Mutations in an antibody Fv against a VVA1548 family CRISPR-associated protein

The N-terminal methionine of the target lay between the two antibody domains, touched by both VH and VL. The target was a CRISPR-associated protein of the VVA1548 family from Gammaproteobacteria. Every structure was computed, and every binding outcome was inferred from those structures without measurement.

Target sequence: MTVYLVSRHQGAVEWMNHMGHQYDLHLTHLDSDNKLLAGDTVVGSLPINLVADLTERGVHYLHLSLYIPEHLRGIELSAEQLSQLYAKLEPYRVQRC

Starting Fv: VH: QVQLQESGPGLVKPSETLSLTCTVSGFSVSGNYLHWVRQAPGKGLEWLGVIYHAGITYYNTPFTSRLTISVDTSKNQFSLKLSSVTAADTAVYYCARLARNDRNHWGQGTLVTVSS VL: EIVLTQSPDFQSVTPKEKVTITCRASQSVDWRLHWYQQKPDQSPKLLIKHASESLSGIPSRFSGSGSGTDFTLTINSLEAEDAATYYCQQTGSTQLTFGQGTKLEIK

Numbering runs sequentially along each chain, and residues without a VH or VL label belong to the target. Each step was made in, and compared with, the best design so far, called the parent sequence.

The first step, VH S30N with VH Y58V, was predicted to destabilize the complex. In CDR-H2, VH Tyr58 had rested against target Met1 and Gly39 and hydrogen-bonded to His60, whereas valine only grazed Met1. Either residue at VH position 30 merely brushed His21, so the missing tyrosine was the likelier cause, although VL Asp30 also lost its salt bridge to Lys35.

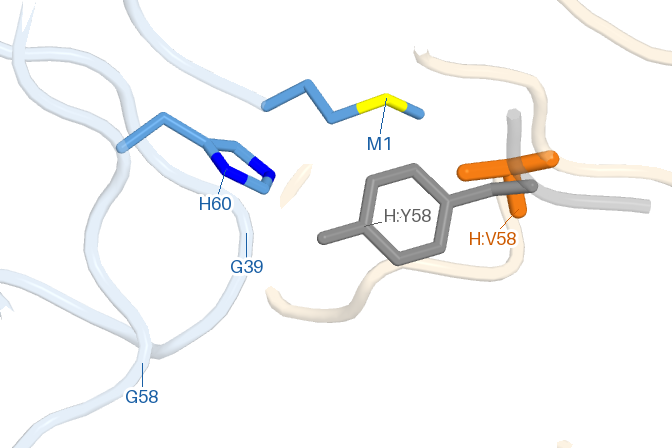
VH Y58V is shown with the old side chain in gray, the new one in orange and target Met1, Gly39 and His60 in blue. In every panel, a dashed line is a polar contact in that particular model; the text follows the consensus of the predictions, so the two can differ.

VL D30S made predicted binding no different. The CDR-L1 aspartate had paired with target Lys35, and serine found no lasting partner. The salt bridge apparently contributed little, as is common for charge pairs that compete with water, and the parent sequence was kept.

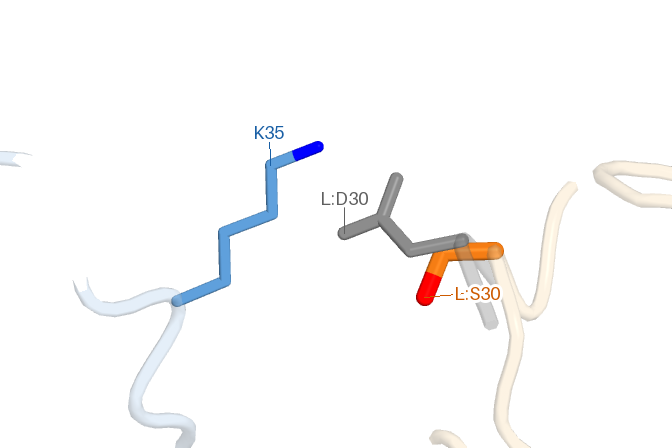
VL D30S is shown beside target Lys35.

VL T91D with VL G92Y was computed to be affinity-enhancing, and both mutations were carried forward. In CDR-L3, VL Tyr92 lay against target Leu37, which glycine had scarcely reached, while VL Asp91 kept the main-chain hydrogen bond to Met1. Covering the leucine may have helped, but neither mutation was tested alone. The gain came despite loss of the Lys35 salt bridge and of the contact between VH Trp47 and Met1.

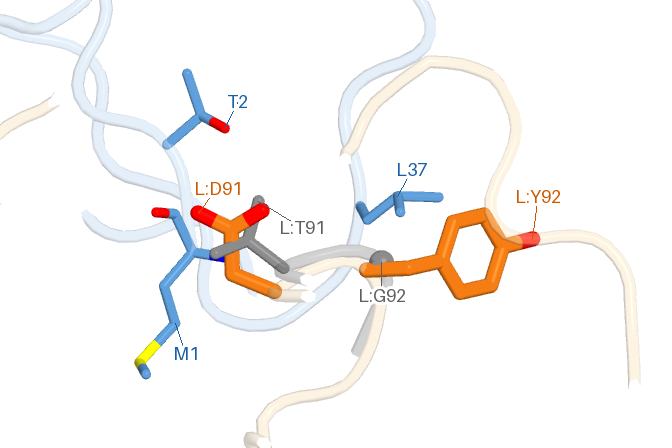
VL T91D and VL G92Y are shown with target Met1, Thr2 and Leu37.

VH G31F, placed in the new parent sequence, appeared favorable to modelled binding and was retained. Glycine at this CDR-H1 position had offered only a backbone hydrogen bond to target Gln22. Phenylalanine kept that bond and set its ring against His21, Leu62 and Leu89, probably gaining by burying a largely nonpolar patch.

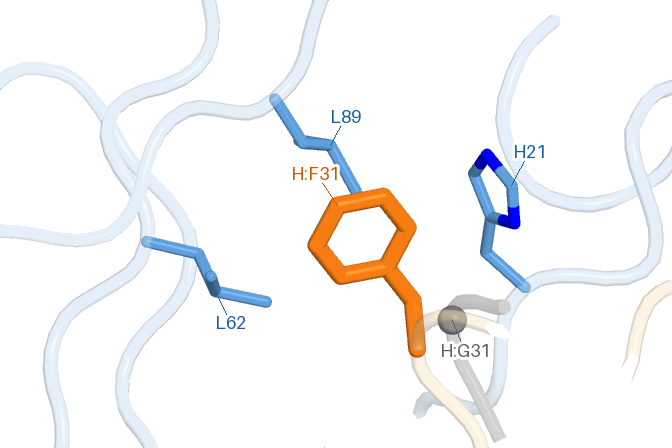
VH G31F is shown with target His21, Leu62 and Leu89.

VH R103T, compared with the parent sequence, was predicted to preserve affinity and was not adopted. The CDR-H3 arginine had hydrogen-bonded to target Asn17 and the His21 backbone. Threonine made no persistent contact, which suggested that these polar bonds were dispensable.

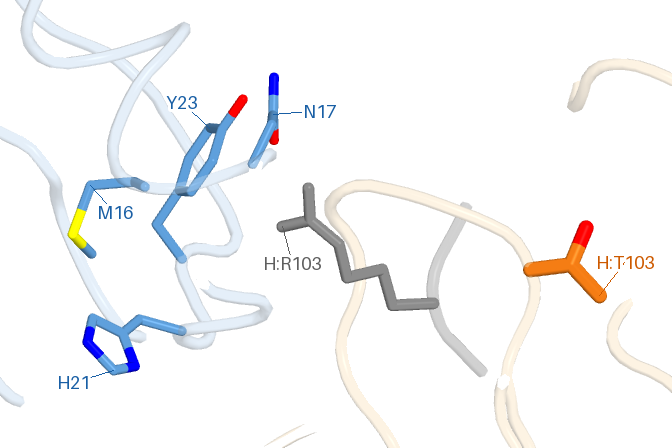
VH R103T is shown with target Asn17, His21 and Tyr23.

The variant carrying VH F31G and VH R100F was expected to bind far less tightly than the parent sequence. Returning to glycine removed the ring from target His21, Leu62 and Leu89. In CDR-H3, VH Phe100 touched Asp24 and bonded to it through the backbone, just as arginine had. The drop exceeded the earlier gain from VH G31F, so VH R100F may have added a cost that the contacts did not reveal.

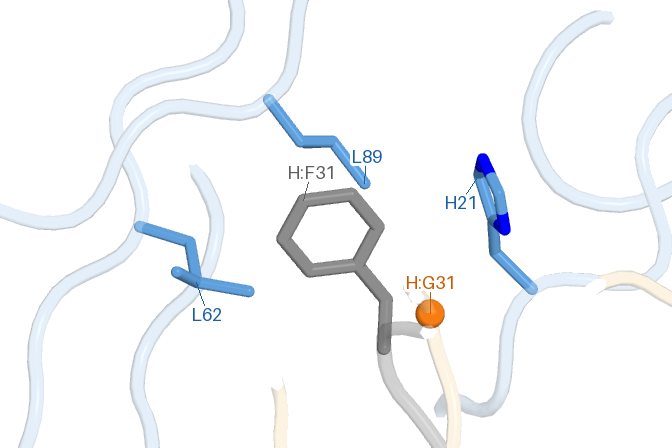
VH F31G is shown with target His21, Leu62 and Leu89.

VH Y52I with VH N101S stabilized the predicted complex, and both entered the parent sequence. In CDR-H2, VH Tyr52 had leaned on target Thr41, whereas isoleucine met His60. VH Tyr33 and VH His53 now settled against Thr41, and the latter also reached His60. In CDR-H3, VH Ser101 gave up the asparagine's bond to the Tyr23 backbone. A closer fit around Thr41 and His60 was a plausible explanation, though the two mutations were not separated.

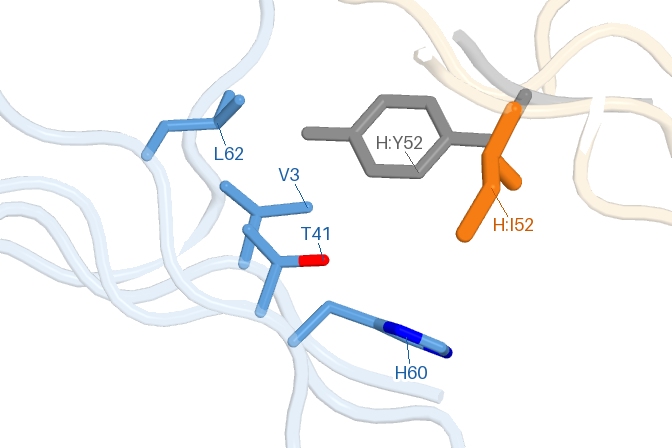
VH Y52I is shown with target Val3, Thr41, His60 and Leu62.

VH Y33K with VL D91T made predicted binding weaker. VH Tyr33 in CDR-H1 had spanned target Met1, Val3, Gln22 and Thr41, with side-chain hydrogen bonds to Thr41 and the Gly39 backbone. Lysine lost those bonds and instead bonded to the Met1 backbone and paired with Asp24, which VH Arg100 released. VL Thr91 kept only the main-chain bond to Met1. The new salt bridge seemed a poor substitute for the aromatic ring, although the VL reversion may have shared the cost.

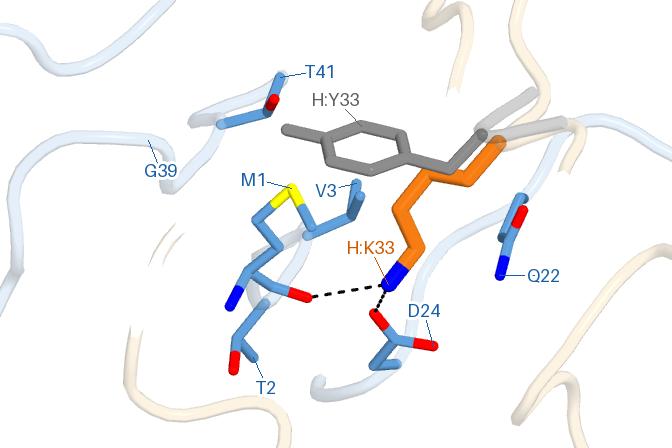
VH Y33K is shown with target Met1, Val3, Gln22, Asp24, Gly39 and Thr41.

VH R103K with VL D91S was computed to be affinity-neutral and was not kept. Lysine still bonded to target Asn17 but moved from Tyr23 to lie along Gly20, His21 and Gln22. VL Ser91 preserved the backbone bond to Met1, which needs no particular side chain. VL Arg32 lost its links to Thr2 and Asp40 with no evident net penalty.

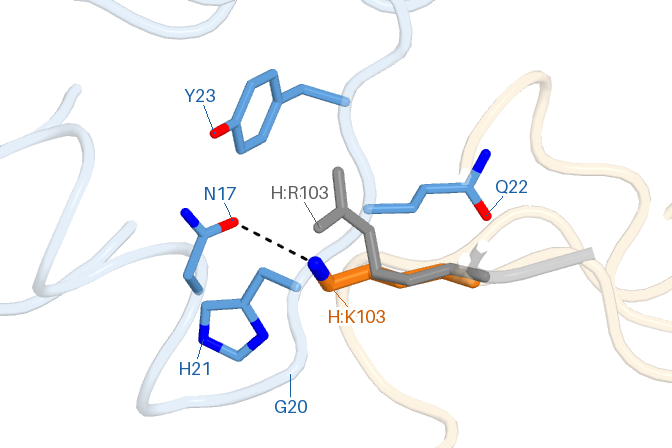
VH R103K is shown with target Asn17 and Gly20 through Tyr23.

VH R100N with VL D30M seemed inconsequential for modelled binding, and the parent sequence stood. VH Asn100 reproduced the arginine's contacts with target Asp24, suggesting that positive charge was unnecessary there. VL Met30 lay against Lys35, which the aspartate by then hardly touched, without apparent benefit.

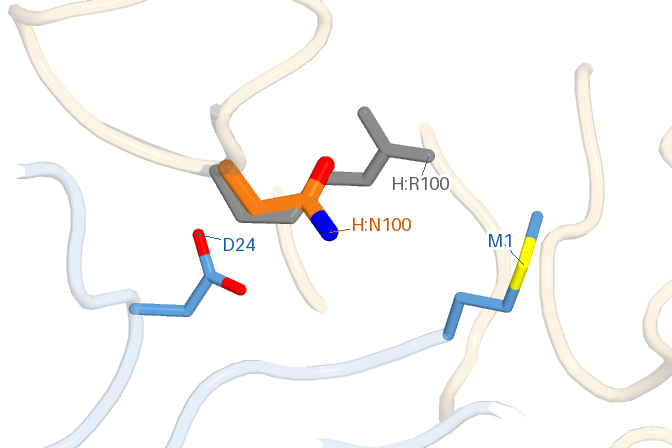
VH R100N is shown with target Met1 and Asp24.

VH Y58N with VH A99N was predicted to reduce affinity relative to the parent sequence. VH Asn58 held none of the tyrosine's contacts with target Met1, Gly39 and His60, while VH Asn99 in CDR-H3 touched Gln22 as alanine had. This again pointed toward the tyrosine, without excluding a cost from the second mutation.

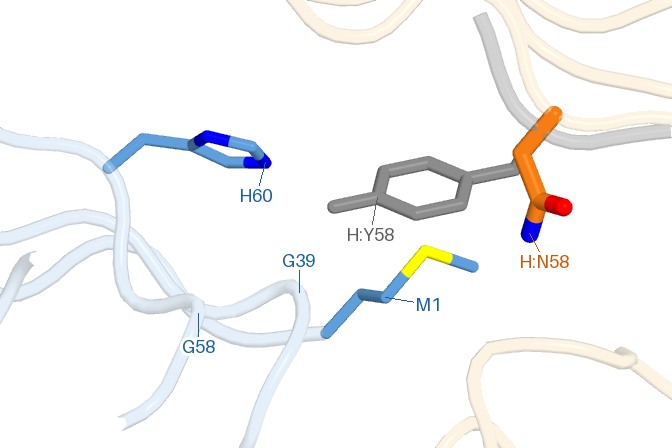
VH Y58N is shown with target Met1, Gly39 and His60.

The variant with VH F31S and VH N32L was expected to bind less tightly than the parent sequence. Serine left target Leu62 and Leu89 and only skimmed His21. VH Leu32 traded a hydrogen bond to the Gln22 backbone for packing against Val3, Gln22 and Leu62, and VH Tyr33 lost its backbone bond to Gln22. Nonpolar bulk at the neighboring position apparently did not replace the phenyl ring and these bonds.

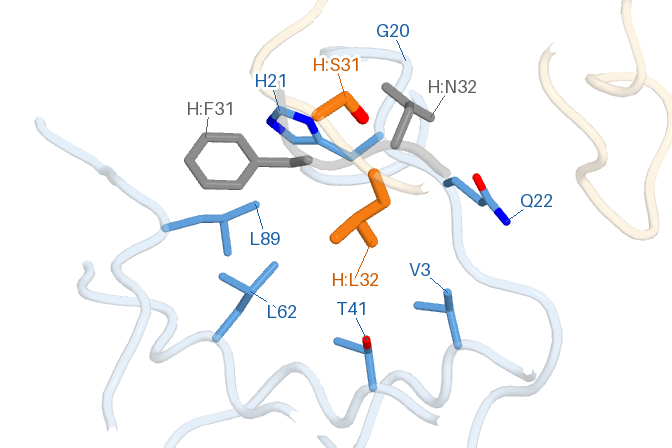
VH F31S and VH N32L are shown with target Val3, His21, Gln22, Leu62 and Leu89.

VH R103T, tried again in the current parent sequence, left the predicted stability of the complex unchanged and was set aside. The arginine's contacts with target Asn17 and Tyr23 disappeared and nothing replaced them, reinforcing the inference that they added little.

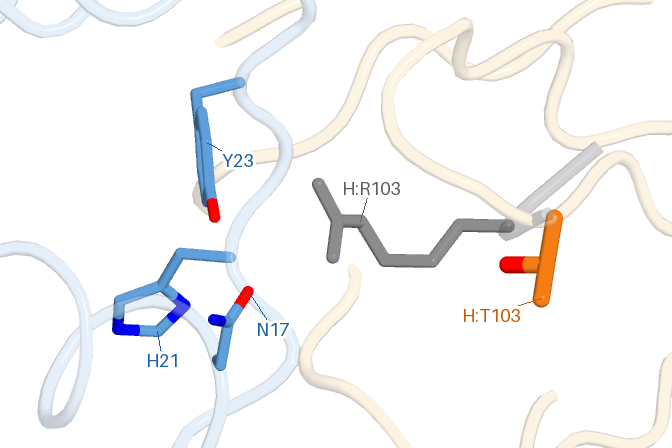
VH R103T is shown beside target Asn17, His21 and Tyr23.

VH F31T with VL S93I made predicted binding much weaker. Threonine hydrogen-bonded to target His21 and the Gln22 backbone but did not reach Leu62 or Leu89. In CDR-L3, VL Ile93 lost only a glancing contact with Met1. Elsewhere, VH Tyr58 slipped off Gly39 and VH Arg97 lost its bond to Gly20. Uncovering the leucines probably mattered, but the size of the loss could not be assigned to one mutation.

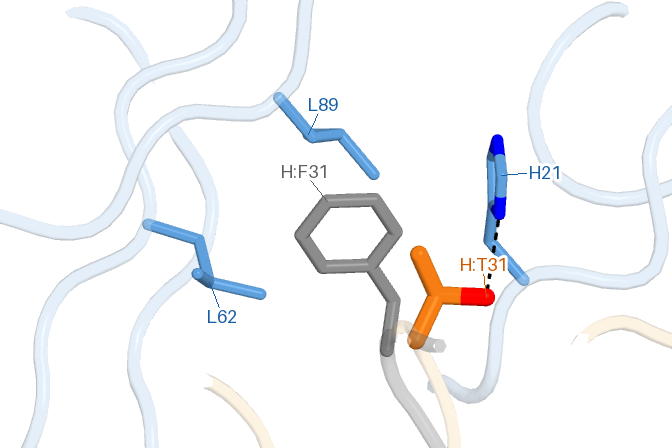
VH F31T is shown with target His21, Leu62 and Leu89.

VH I56Y with VL Y92S was affinity-neutral in the prediction and was not carried forward. In CDR-H2, VH Tyr56 rested on target His60 as isoleucine had. VL Ser92 largely withdrew from Leu37, while framework residue VH Trp47 regained Met1. Either the Leu37 contact was worth little or the other changes offset its loss.

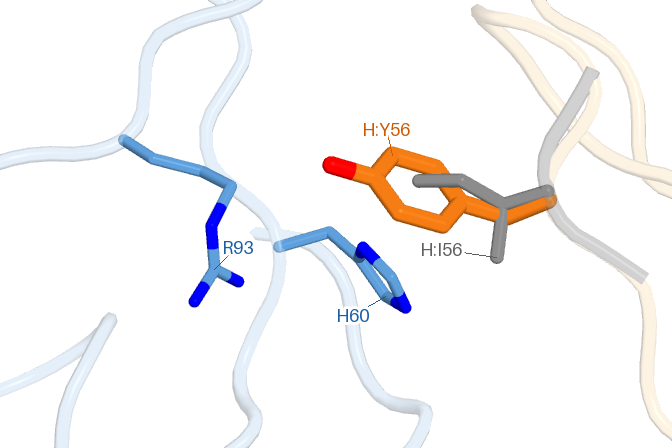
VH I56Y is shown with target His60 and Arg93.

VH R100G appeared to have no consequence for modelled binding, so the parent sequence remained. Glycine no longer lay against target Asp24 but still bonded to it through the backbone. Any contribution from this position therefore seemed to come from the main chain.

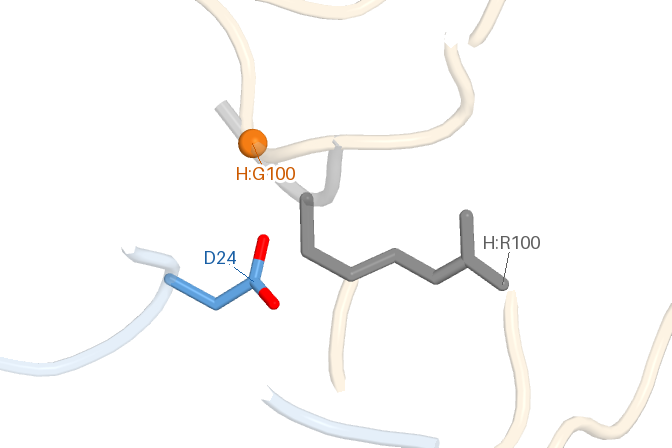
VH R100G is shown beside target Asp24.

VH R103K with VL Y92G was predicted to preserve the affinity of the parent sequence and was not adopted. Lysine again bonded to target Asn17 and ran along Gly20 to Gln22, while glycine gave up most of the contact with Leu37. Unless lysine compensated, VL Tyr92 was not needed in this background, which left the earlier CDR-L3 gain without a clear structural explanation.

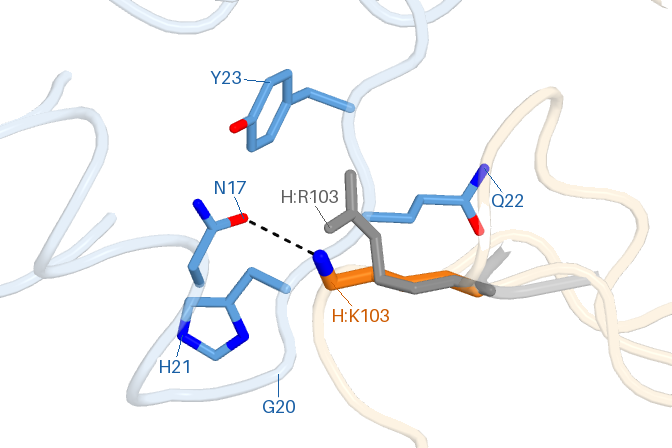
VH R103K is shown beside target Asn17, Gly20, His21, Gln22 and Tyr23.

The VH Y58S variant was expected to bind less tightly than the parent sequence. Serine lost hold of target Met1, Gly39 and His60, and VH His53 also left His60. This single mutation isolated the position and agreed with the valine and asparagine variants, suggesting that a long aromatic side chain was needed to bridge these residues.

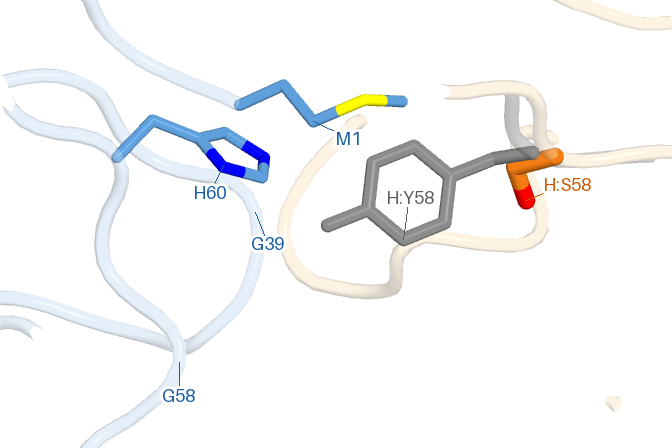
VH Y58S is shown with target Met1, Gly39 and His60.

The best design overall carried VH G31F, Y52I and N101S together with VL T91D and G92Y. Its predicted binding was far better than that of the starting Fv, and its interface was modelled with confidence.

Final Fv: VH: QVQLQESGPGLVKPSETLSLTCTVSGFSVSFNYLHWVRQAPGKGLEWLGVIIHAGITYYNTPFTSRLTISVDTSKNQFSLKLSSVTAADTAVYYCARLARSDRNHWGQGTLVTVSS VL: EIVLTQSPDFQSVTPKEKVTITCRASQSVDWRLHWYQQKPDQSPKLLIKHASESLSGIPSRFSGSGSGTDFTLTINSLEAEDAATYYCQQDYSTQLTFGQGTKLEIK

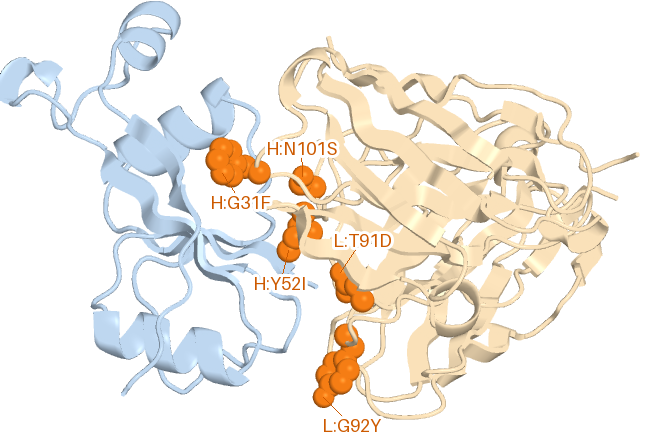
The final complex is shown with the target in pale blue, the Fv in pale orange and side chains that differ from the start as orange spheres.

The predictions favored an interface carried by aromatic VH side chains. The clearest evidence was for VH Phe31 over target His21, Leu62 and Leu89, and for VH Tyr58 across Met1, Gly39 and His60. VH Tyr33, reaching from Met1 and Val3 to Gln22 and Thr41, also appeared important, although it was changed only alongside another mutation. VH Ile52 with VH Ser101, and VL Asp91 with VL Tyr92, were favored as pairs, though each of these VL residues could be replaced in some variants. Every residue tried at VL position 91 kept the backbone bond to Met1.

The predictions were tolerant at VL position 30 and VH position 103, and accepted tyrosine at VH position 56 and asparagine or glycine at VH position 100. They disfavored variants with small or polar residues at VH position 31, shorter side chains at VH position 58 or lysine at VH position 33. Against this target, they generally valued rings covering nonpolar surface above additional salt bridges or side-chain hydrogen bonds.